# Side-chain edits in a nanobody designed against a death-on-curing toxin

The target is a death-on-curing family toxin from a type II toxin-antitoxin system of Companilactobacillus, and the sequence used may represent a single domain of it.

Target sequence: MTKNIKYLSAKEIAIINLGIVGDRHRIKFPNKLEIVETIPKSDFFGKEMYDTIAKKAGILFIKLINLHCFDDGNKRTALISLDMFLDRNGFIINLSESELAEFAIRIAKTDERNLSYDEIYRYIEKNIIYKTFS

The site is mostly helical. One stretch of the target contributes Lys11, Glu12, Ile15, Ile16, Leu18, Gly19 and Ile20, and another contributes Ile80, Asp83, Met84 and Asp87, so nonpolar and charged side chains lie close together.

Starting nanobody sequence: QVQLVESGGGLVQAGGSLRLSCAASGSISNVIVRGWYRQAPGKQRELVAVIISRRVTSYADSVEGRSTISSDNAKNTVYLQLSSLKPEDTAVYYCNAYFPSEEDPDDVDEYWGQGTQVTVSS

The predicted pose of the binder on its target:
Amino acid sequence: MTKNIKYLSAKEIAIINLGIVGDRHRIKFPNKLEIVETIPKSDFFGKEMYDTIAKKAGILFIKLINLHCFDDGNKRTALISLDMFLDRNGFIINLSESELAEFAIRIAKTDERNLSYDEIYRYIEKNIIYKTFS
Amino acid sequence: QVQLVESGGGLVQAGGSLRLSCAASGSISNVIVRGWYRQAPGKQRELVAVIISRRVTSYADSVEGRSTISSDNAKNTVYLQLSSLKPEDTAVYYCNAYFPSEEDPDDVDEYWGQGTQVTVSS
Repeated sequence: MTKNIKYLSAKEIAIINLGIVGDRHRIKFPNKLEIVETIPKSDFFGKEMYDTIAKKAGILFIKLINLHCFDDGNKRTALISLDMFLDRNGFIINLSESELAEFAIRIAKTDERNLSYDEIYRYIEKNIIYKTFS
Repeated sequence: QVQLVESGGGLVQAGGSLRLSCAASGSISNVIVRGWYRQAPGKQRELVAVIISRRVTSYADSVEGRSTISSDNAKNTVYLQLSSLKPEDTAVYYCNAYFPSEEDPDDVDEYWGQGTQVTVSS
């Protein structure tokens, strides 16, 4: 069971989108944004559906890309939200901006029914490192 | 409970440069977004530049290519470097920041500085 995870709220994700697109900021689907907020916390009768940091980060990222909560900047909002979620929980994603953008594009271009969720989670797990302090 | 204090404004000739600073009184470890806005007399406040962590910046079209936002997180400070200044850049420049609410984890608190005047002479 994961403990003390610091999640992003729907309002925080909306502020990230505001920061990215400025005057073009508009929440197109507020109910979908609420789903994005809650899905990483999901459980079935006390068992977490996303029981690692990588799975939580992955489902947040996938849903932000695919649910189109905003009029603009959905992929960029997903990238920054992923980065912020990991950072808040003590991780750094060790991928370049171009690698992250390519990753987001592959997810966006794949029918969600055909996504390999486990492959996405493993890709995140392989590419995150625990923050160390000096 | 965070206070933001801007500095670095002043009078500058057209074509010149200024560096604005915004120091936060407390920890910025949980900050979501920091940004700069400006308001010219008789106009609405407008976004100038935004920084989210160290990786993402956003700029208004009116200042793109003439401004750079950056941060020194050890000093809890964000900067706005303005160059090639024009008389239409004359405004009060405000720093703002968004933080998760301490009282309600599903809410966001918004903080603003008191502003610093930038005046660009022709």

Numbering is sequential along each chain and follows no antibody scheme. All edits are to the nanobody, whose binding loops are CDR1, CDR2 and CDR3. Every structure is predicted, and every outcome comes from scoring the modelled interface, with nothing measured.

## Round 1: position 108

Aspartate in place of Val108 in CDR3 gives a large predicted loss against the starting design. The valine rests against target Lys11, Glu12 and Ile15, whereas the aspartate variant cannot be placed on the target with confidence. A carboxylate probably suits neither the nonpolar Ile15 nor the like-charged Glu12. The starting design remains the running best.

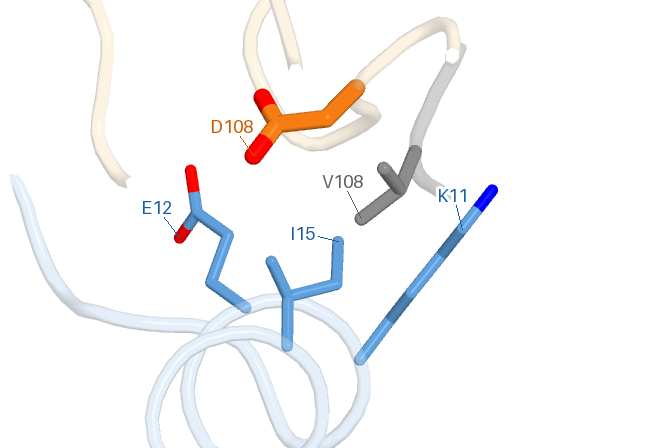
Aspartate (new side chain, orange) in place of Val108 (old side chain, gray), with target Lys11, Glu12 and Ile15 in blue. Dashes in these pictures mark polar contacts in a single prediction; the text goes by what most predictions agree on, which may be fewer bonds.

## Round 2: position 53

Histidine in place of Ser53 in CDR2 is predicted to improve binding. Serine only grazes target Asp83, while histidine hydrogen-bonds to it and lies against Asp83, Met84 and Asp87. The ring plausibly fills space that serine leaves empty, and its polarity suits the acidic surroundings. Binder Arg54 also gains a salt bridge to target Asp87. His53 is carried forward.

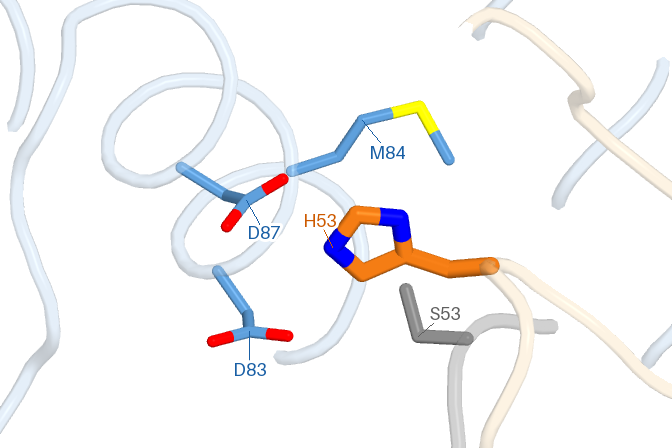
Histidine in place of Ser53, with target Asp83, Met84 and Asp87.

## Round 3: positions 32, 98 and 107

With phenylalanine in place of Ile32, leucine in place of Tyr98 and isoleucine in place of Asp107, the modelled interaction gets much weaker. In the running best, Ile32 of CDR1 meets target Glu12, Ile15 and Met84. In CDR3, Tyr98 covers target Ile15 and Leu18, and Asp107 forms a salt bridge with target Lys11. The variant yields no reliable complex, and this round cannot apportion the loss. The edits are dropped.

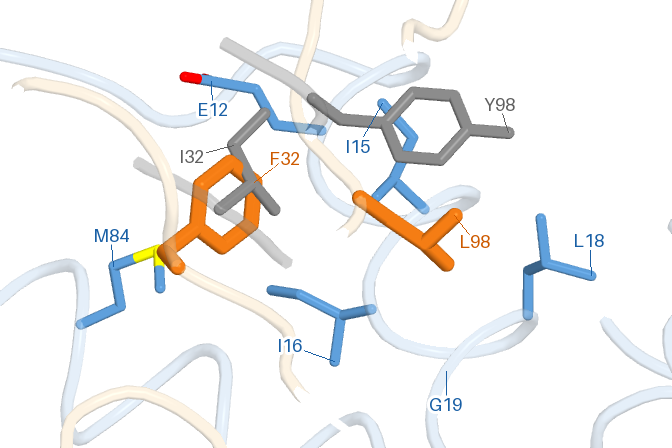
Phenylalanine in place of Ile32 and leucine in place of Tyr98, near target Glu12, Ile15, Leu18 and Met84.

## Round 4: position 53

Proline in place of His53 is computed to be unfavorable. Of the histidine's target partners, proline keeps only Met84, losing Asp83 and Asp87. The salt bridge to target Asp83 passes from binder Arg55 to Arg54. Proline's short reach and constrained backbone may both contribute, and His53 stays.

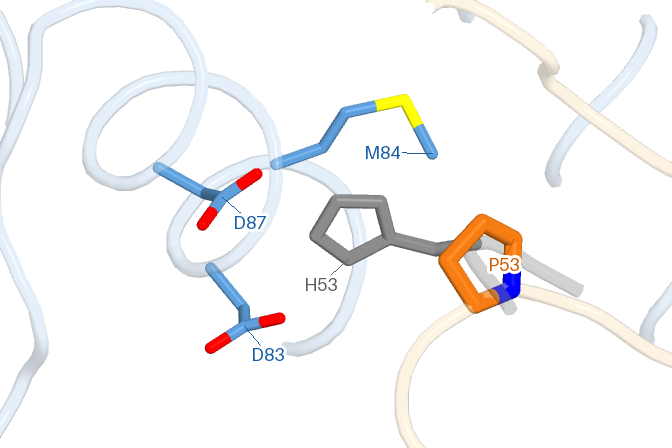
Proline in place of His53, beside target Asp83, Met84 and Asp87.

## Round 5: position 58

Glutamine in place of Ser58 in CDR2 leaves predicted binding about the same. Serine brushes target Gly19 and Ile20, while glutamine hydrogen-bonds to the Gly19 backbone, as does binder Thr57. However, binder Val56 loses target Ile80, and the hydrogen bond from binder His53 moves from target Asp83 to Asp87. These changes may offset one another. The edit is not kept.

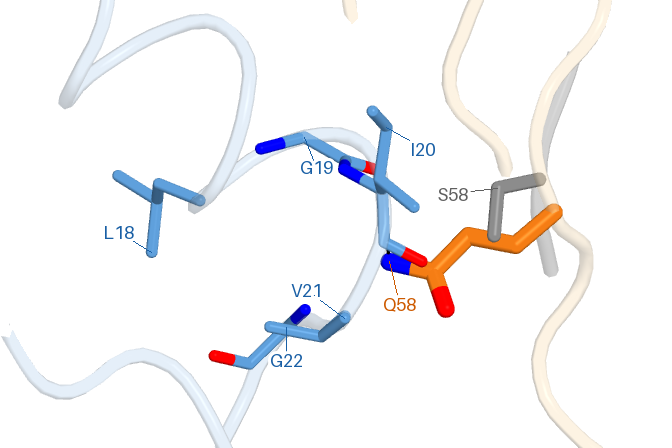
Glutamine in place of Ser58, along target Leu18 to Gly22.

## Round 6: positions 58, 98 and 107

Lysine in place of Ser58, with isoleucine in place of both Tyr98 and Asp107, is far inferior by the score. Ile98 scarcely reaches target Ile15 and Leu18, the salt bridge to target Lys11 disappears, and Lys58 finds no lasting partner. The nanobody also shifts on the site. Removal of the aromatic ring is one possible cause, although no edit is isolated here. The running best is unchanged.

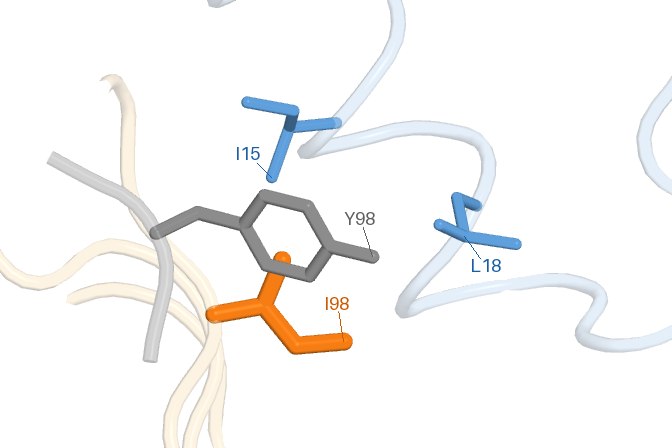
Isoleucine in place of Tyr98, with target Ile15 and Leu18.

## Round 7: position 98

Phenylalanine in place of Tyr98 is computed to be roughly neutral. The ring stays against target Ile15 but gives up Leu18, suggesting that the tyrosine hydroxyl adds little. Binder His53 again loses its hydrogen bond to target Asp83 without evident cost, so that bond alone is unlikely to explain the gain in round 2. Tyr98 is retained.

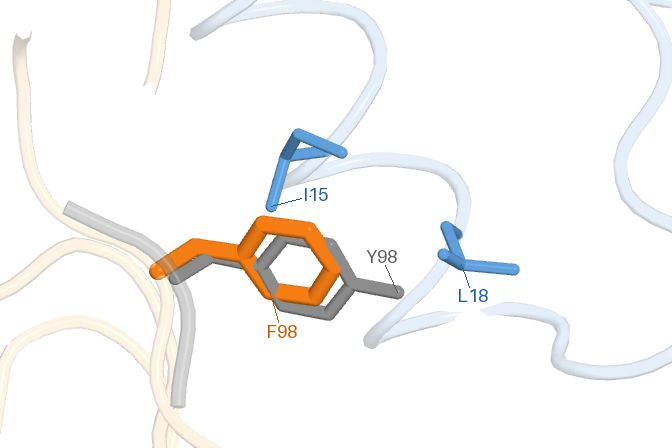
Phenylalanine in place of Tyr98, with target Ile15 and Leu18.

## Round 8: positions 32, 98 and 107

Leucine in place of Ile32, with threonine in place of both Tyr98 and Asp107, is predicted to impair binding severely. No dependable arrangement of the two proteins emerges, so the new contacts are unknown. The edits alter two side chains that cover target Ile15 and remove the charge paired with target Lys11. Poorer nonpolar coverage is a reasonable inference, and the set is discarded.

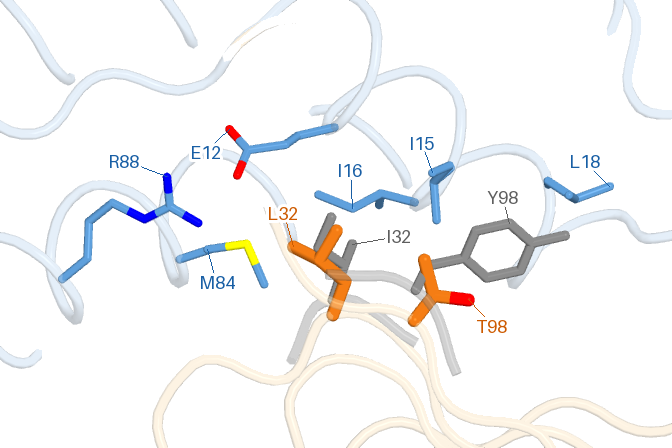
Leucine in place of Ile32 and threonine in place of Tyr98, near target Glu12, Ile15, Leu18 and Met84.

## Round 9: position 32

Proline in place of Ile32 produces a large predicted loss. Isoleucine spans both stretches of the site, from target Glu12 and Ile15 to Met84, whereas proline keeps only a marginal contact with Met84. The nanobody moves, and binder Val50 and Ile52 lose target Gly19 and Ile20, respectively. Proline seems too short to bridge this gap and may also distort CDR1. Ile32 stays.

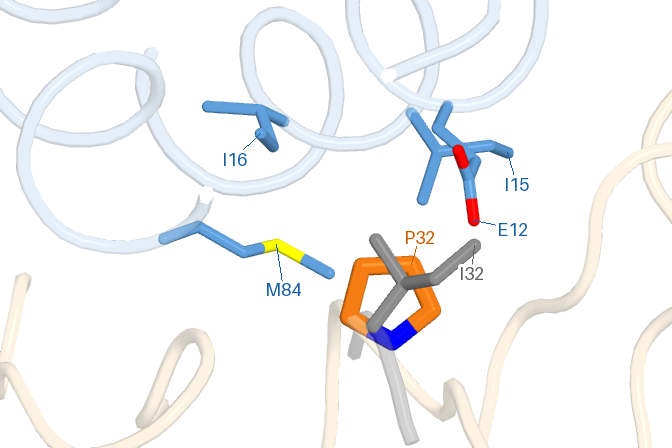
Proline in place of Ile32, with target Glu12, Ile15, Ile16 and Met84.

## Round 10: positions 32, 52 and 108

With valine in place of both Ile32 and Ile52, and alanine in place of Val108, the modelled interaction gets weaker. Position 32 loses target Glu12 and Met84, position 52 loses target Ile20, and position 108 keeps only target Ile15. Both new valines reach target Ile16 as the nanobody repositions. All three side chains stay nonpolar but shrink, which suggests that volume matters at one or more of these positions. None is adopted.

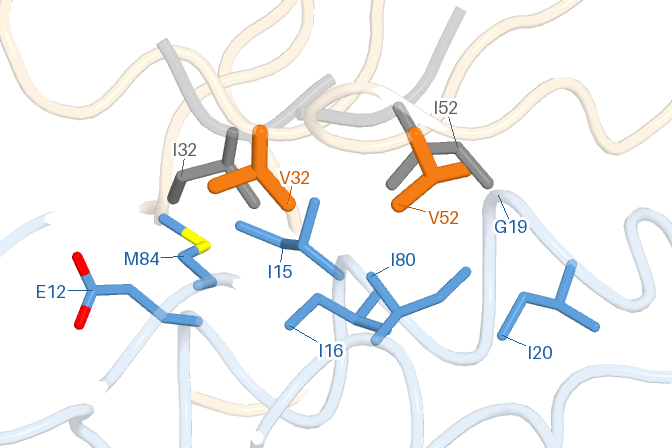
Valine in place of Ile32 and Ile52, among target Ile15, Ile16, Ile20, Ile80 and Met84.

## Round 11: position 98

Leucine in place of Tyr98 is computed to be strongly unfavorable. Leucine still meets target Ile15 and Leu18, so its own contacts do not explain the result. The nanobody settles differently, with binder His53 and Val56 losing target Asp83 and Ile80, respectively. Since phenylalanine is tolerated, a flat aromatic ring may help set the binding orientation. This would also fit rounds 3, 6 and 8, which all remove the ring. Tyr98 remains.

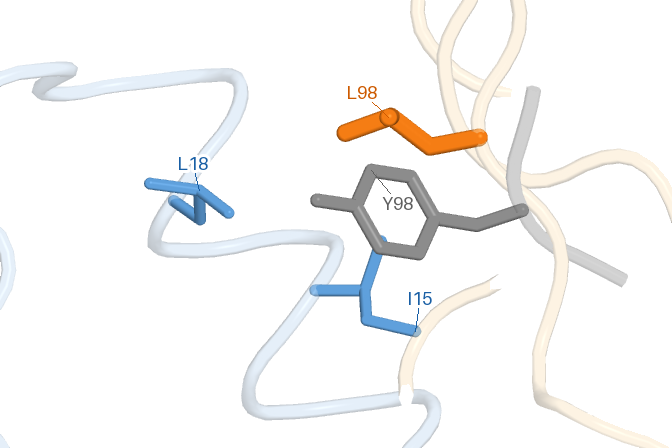
Leucine in place of Tyr98, with target Ile15 and Leu18.

## Round 12: positions 33, 54 and 56

Isoleucine in place of both Val33 and Val56, with glycine in place of Arg54, is inferior by the score. Positions 33 and 56 keep their respective target partners, Ile15 and Ile80, but glycine forfeits the salt bridge to target Asp87. Binder Ile32 also loses target Ile15. The missing charge, a looser loop or crowding by the isoleucines could each be responsible. The running best stands.

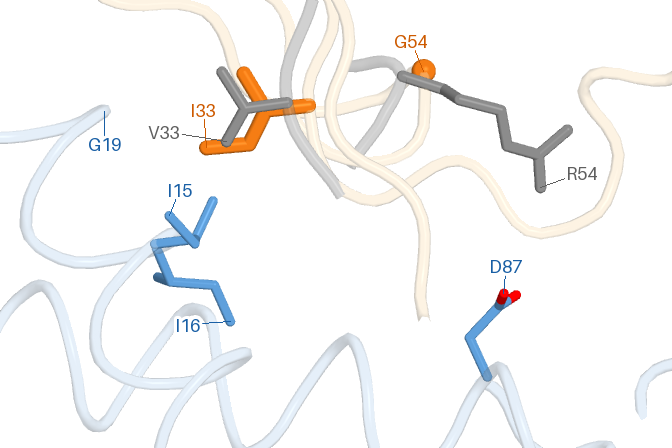
Isoleucine in place of Val33 and glycine in place of Arg54, with target Ile15, Ile16, Gly19 and Asp87.

## Round 13: positions 31, 34 and 56

Isoleucine in place of Val31, methionine in place of Arg34 and alanine in place of Val56 together give a predicted gain. Neither CDR1 position, 31 or 34, touches the target consistently before or after, and alanine preserves the contact with target Ile80. Binder Val33 now reaches target Gly19, whose backbone also gains a hydrogen bond with binder Ser58. The benefit may be indirect, through loop shape, and cannot be assigned to one edit. All three are carried forward.

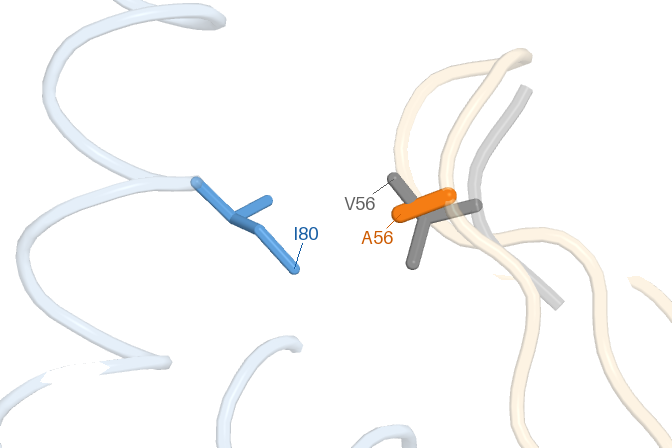
Alanine in place of Val56, beside target Ile80.

## Round 14: position 52

With phenylalanine in place of Ile52 in CDR2, the modelled interaction gets stronger. Both residues contact target Ile16, Gly19, Ile20 and Ile80. Glycine has no side chain, so it probably leaves a hollow among these isoleucines that the larger ring fills more completely. Binder Arg54 adds contacts with target Asp83 and Ile92, and framework Leu47 reaches target Gly19, although binder Val33 loses its contacts. Phe52 joins the running best.

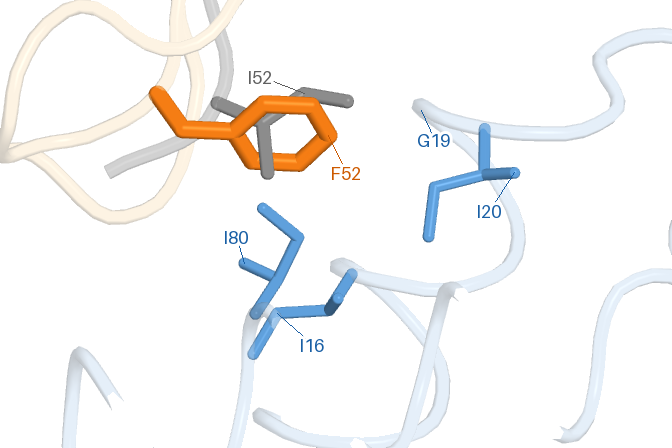
Phenylalanine in place of Ile52, among target Ile16, Gly19, Ile20 and Ile80.

## Round 15: position 107

Serine in place of Asp107 is about level with the running best by the score. The salt bridge to target Lys11 is lost and nothing replaces it. This ion pair appears to contribute little, as is common where water competes for the charges, so its removal is an unlikely explanation for rounds 3, 6 and 8. Asp107 is kept.

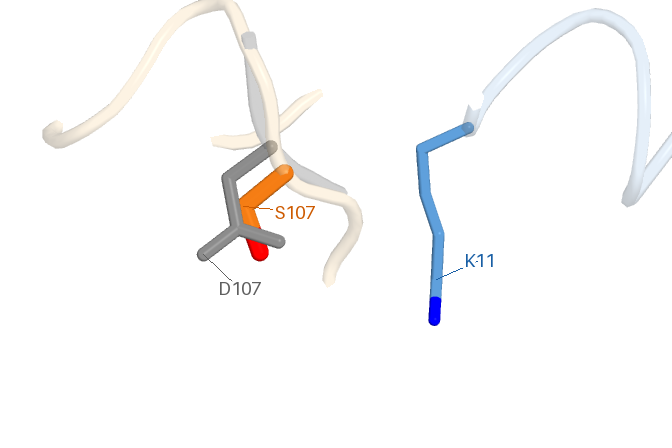
Serine in place of Asp107, with target Lys11.

## Round 16: position 32

Glutamine in place of Ile32 is predicted to impair binding greatly. It loses target Glu12 and Ile15 and only skims Met84 and Arg88, while binder Arg54 gives up close contacts with target Asp83, Asp87 and Ile92. Glutamine has ample length, so the likely problem is a polar amide where a branched hydrocarbon fits. The edit is dropped.

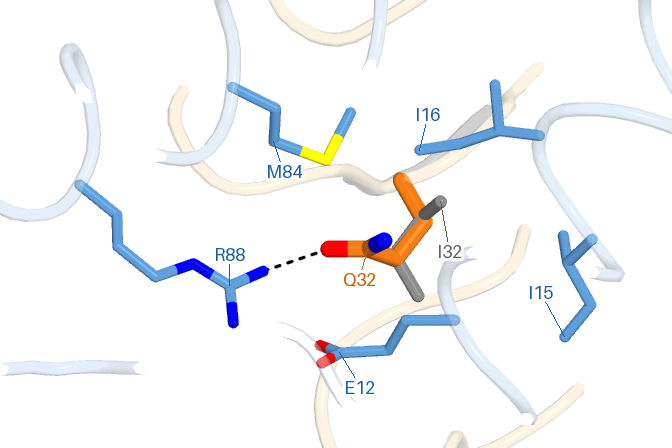
Glutamine in place of Ile32, near target Glu12, Ile15, Met84 and Arg88.

## Round 17: position 52

Tyrosine in place of Phe52 results in a predicted loss. Tyrosine forms hydrogen bonds to the backbone of target Ile16 and Ile20 and still lies against Ile16, Gly19 and Ile80, but the nonpolar contact with Ile20 is gone. The new bonds apparently do not repay the cost of taking a hydroxyl out of water and fitting it into this patch. Phe52 stays.

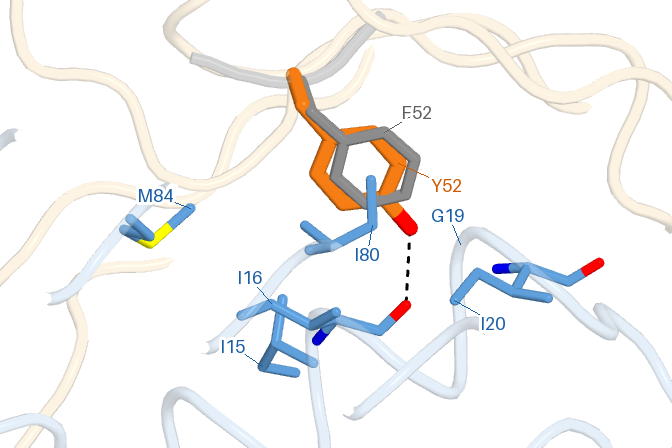
Tyrosine in place of Phe52, among target Ile16, Gly19, Ile20 and Ile80.

## Round 18: position 52

Arginine in place of Phe52 is computed to be highly unfavorable. Phenylalanine sits among target Ile16, Gly19, Ile20 and Ile80, whereas the arginine variant has no trustworthy placement. Burying a charge in these nonpolar surroundings probably costs even more than burying a hydroxyl. The running best is unchanged.

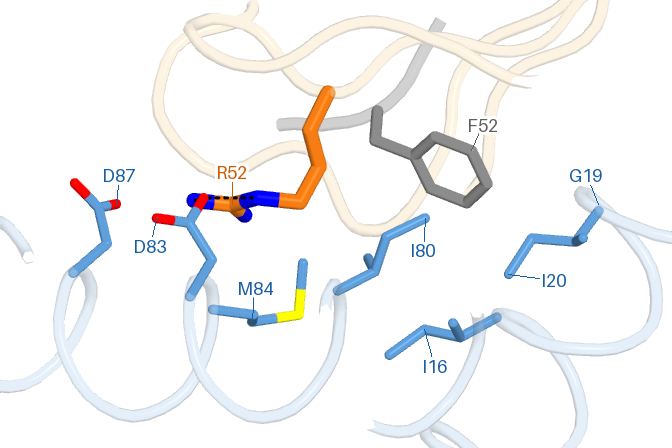
Arginine in place of Phe52, near target Ile16, Gly19, Ile20, Ile80 and Asp83.

## The final design

The best design overall is that of round 14, which differs from the start by Ile31, Met34, Phe52, His53 and Ala56. It is far superior to the starting nanobody by the score, and its interface is predicted with confidence.

Final nanobody sequence: QVQLVESGGGLVQAGGSLRLSCAASGSISNIIVMGWYRQAPGKQRELVAVIFHRRATSYADSVEGRSTISSDNAKNTVYLQLSSLKPEDTAVYYCNAYFPSEEDPDDVDEYWGQGTQVTVSS

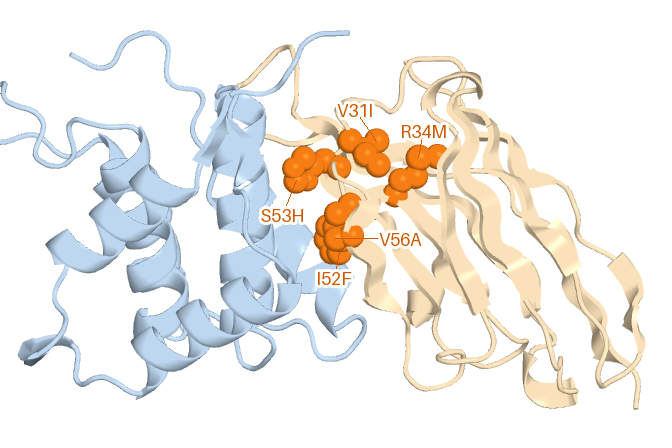
The final complex, with the target in pale blue, the nanobody in pale orange and the side chains that differ from the start as orange spheres.

## What the target wants from a binder

The predictions favor well-fitted nonpolar coverage of the target's helical surface. Around target Ile15, they favor isoleucine at binder position 32, an aromatic ring at 98 and valine at 108. Against target Ile16, Gly19, Ile20 and Ile80, phenylalanine is the best residue tried at binder position 52.

At the acidic edge formed by target Asp83 and Asp87, histidine is preferred to serine or proline at binder position 53. Binder Arg54 supplies a complementary charge, although its contribution is never isolated. Binder Ile31, Met34 and Ala56 are supported only as a group, while glutamine at 58 and serine at 107 make little predicted difference.

The predictions argue against proline or glutamine at 32, a hydroxyl or positive charge at 52, loss of the ring at 98, aspartate at 108, and shrinking several central side chains together. An added hydrogen bond or a salt bridge does not by itself mean stronger modelled binding at this site, where shape and nonpolar fit appear to matter more.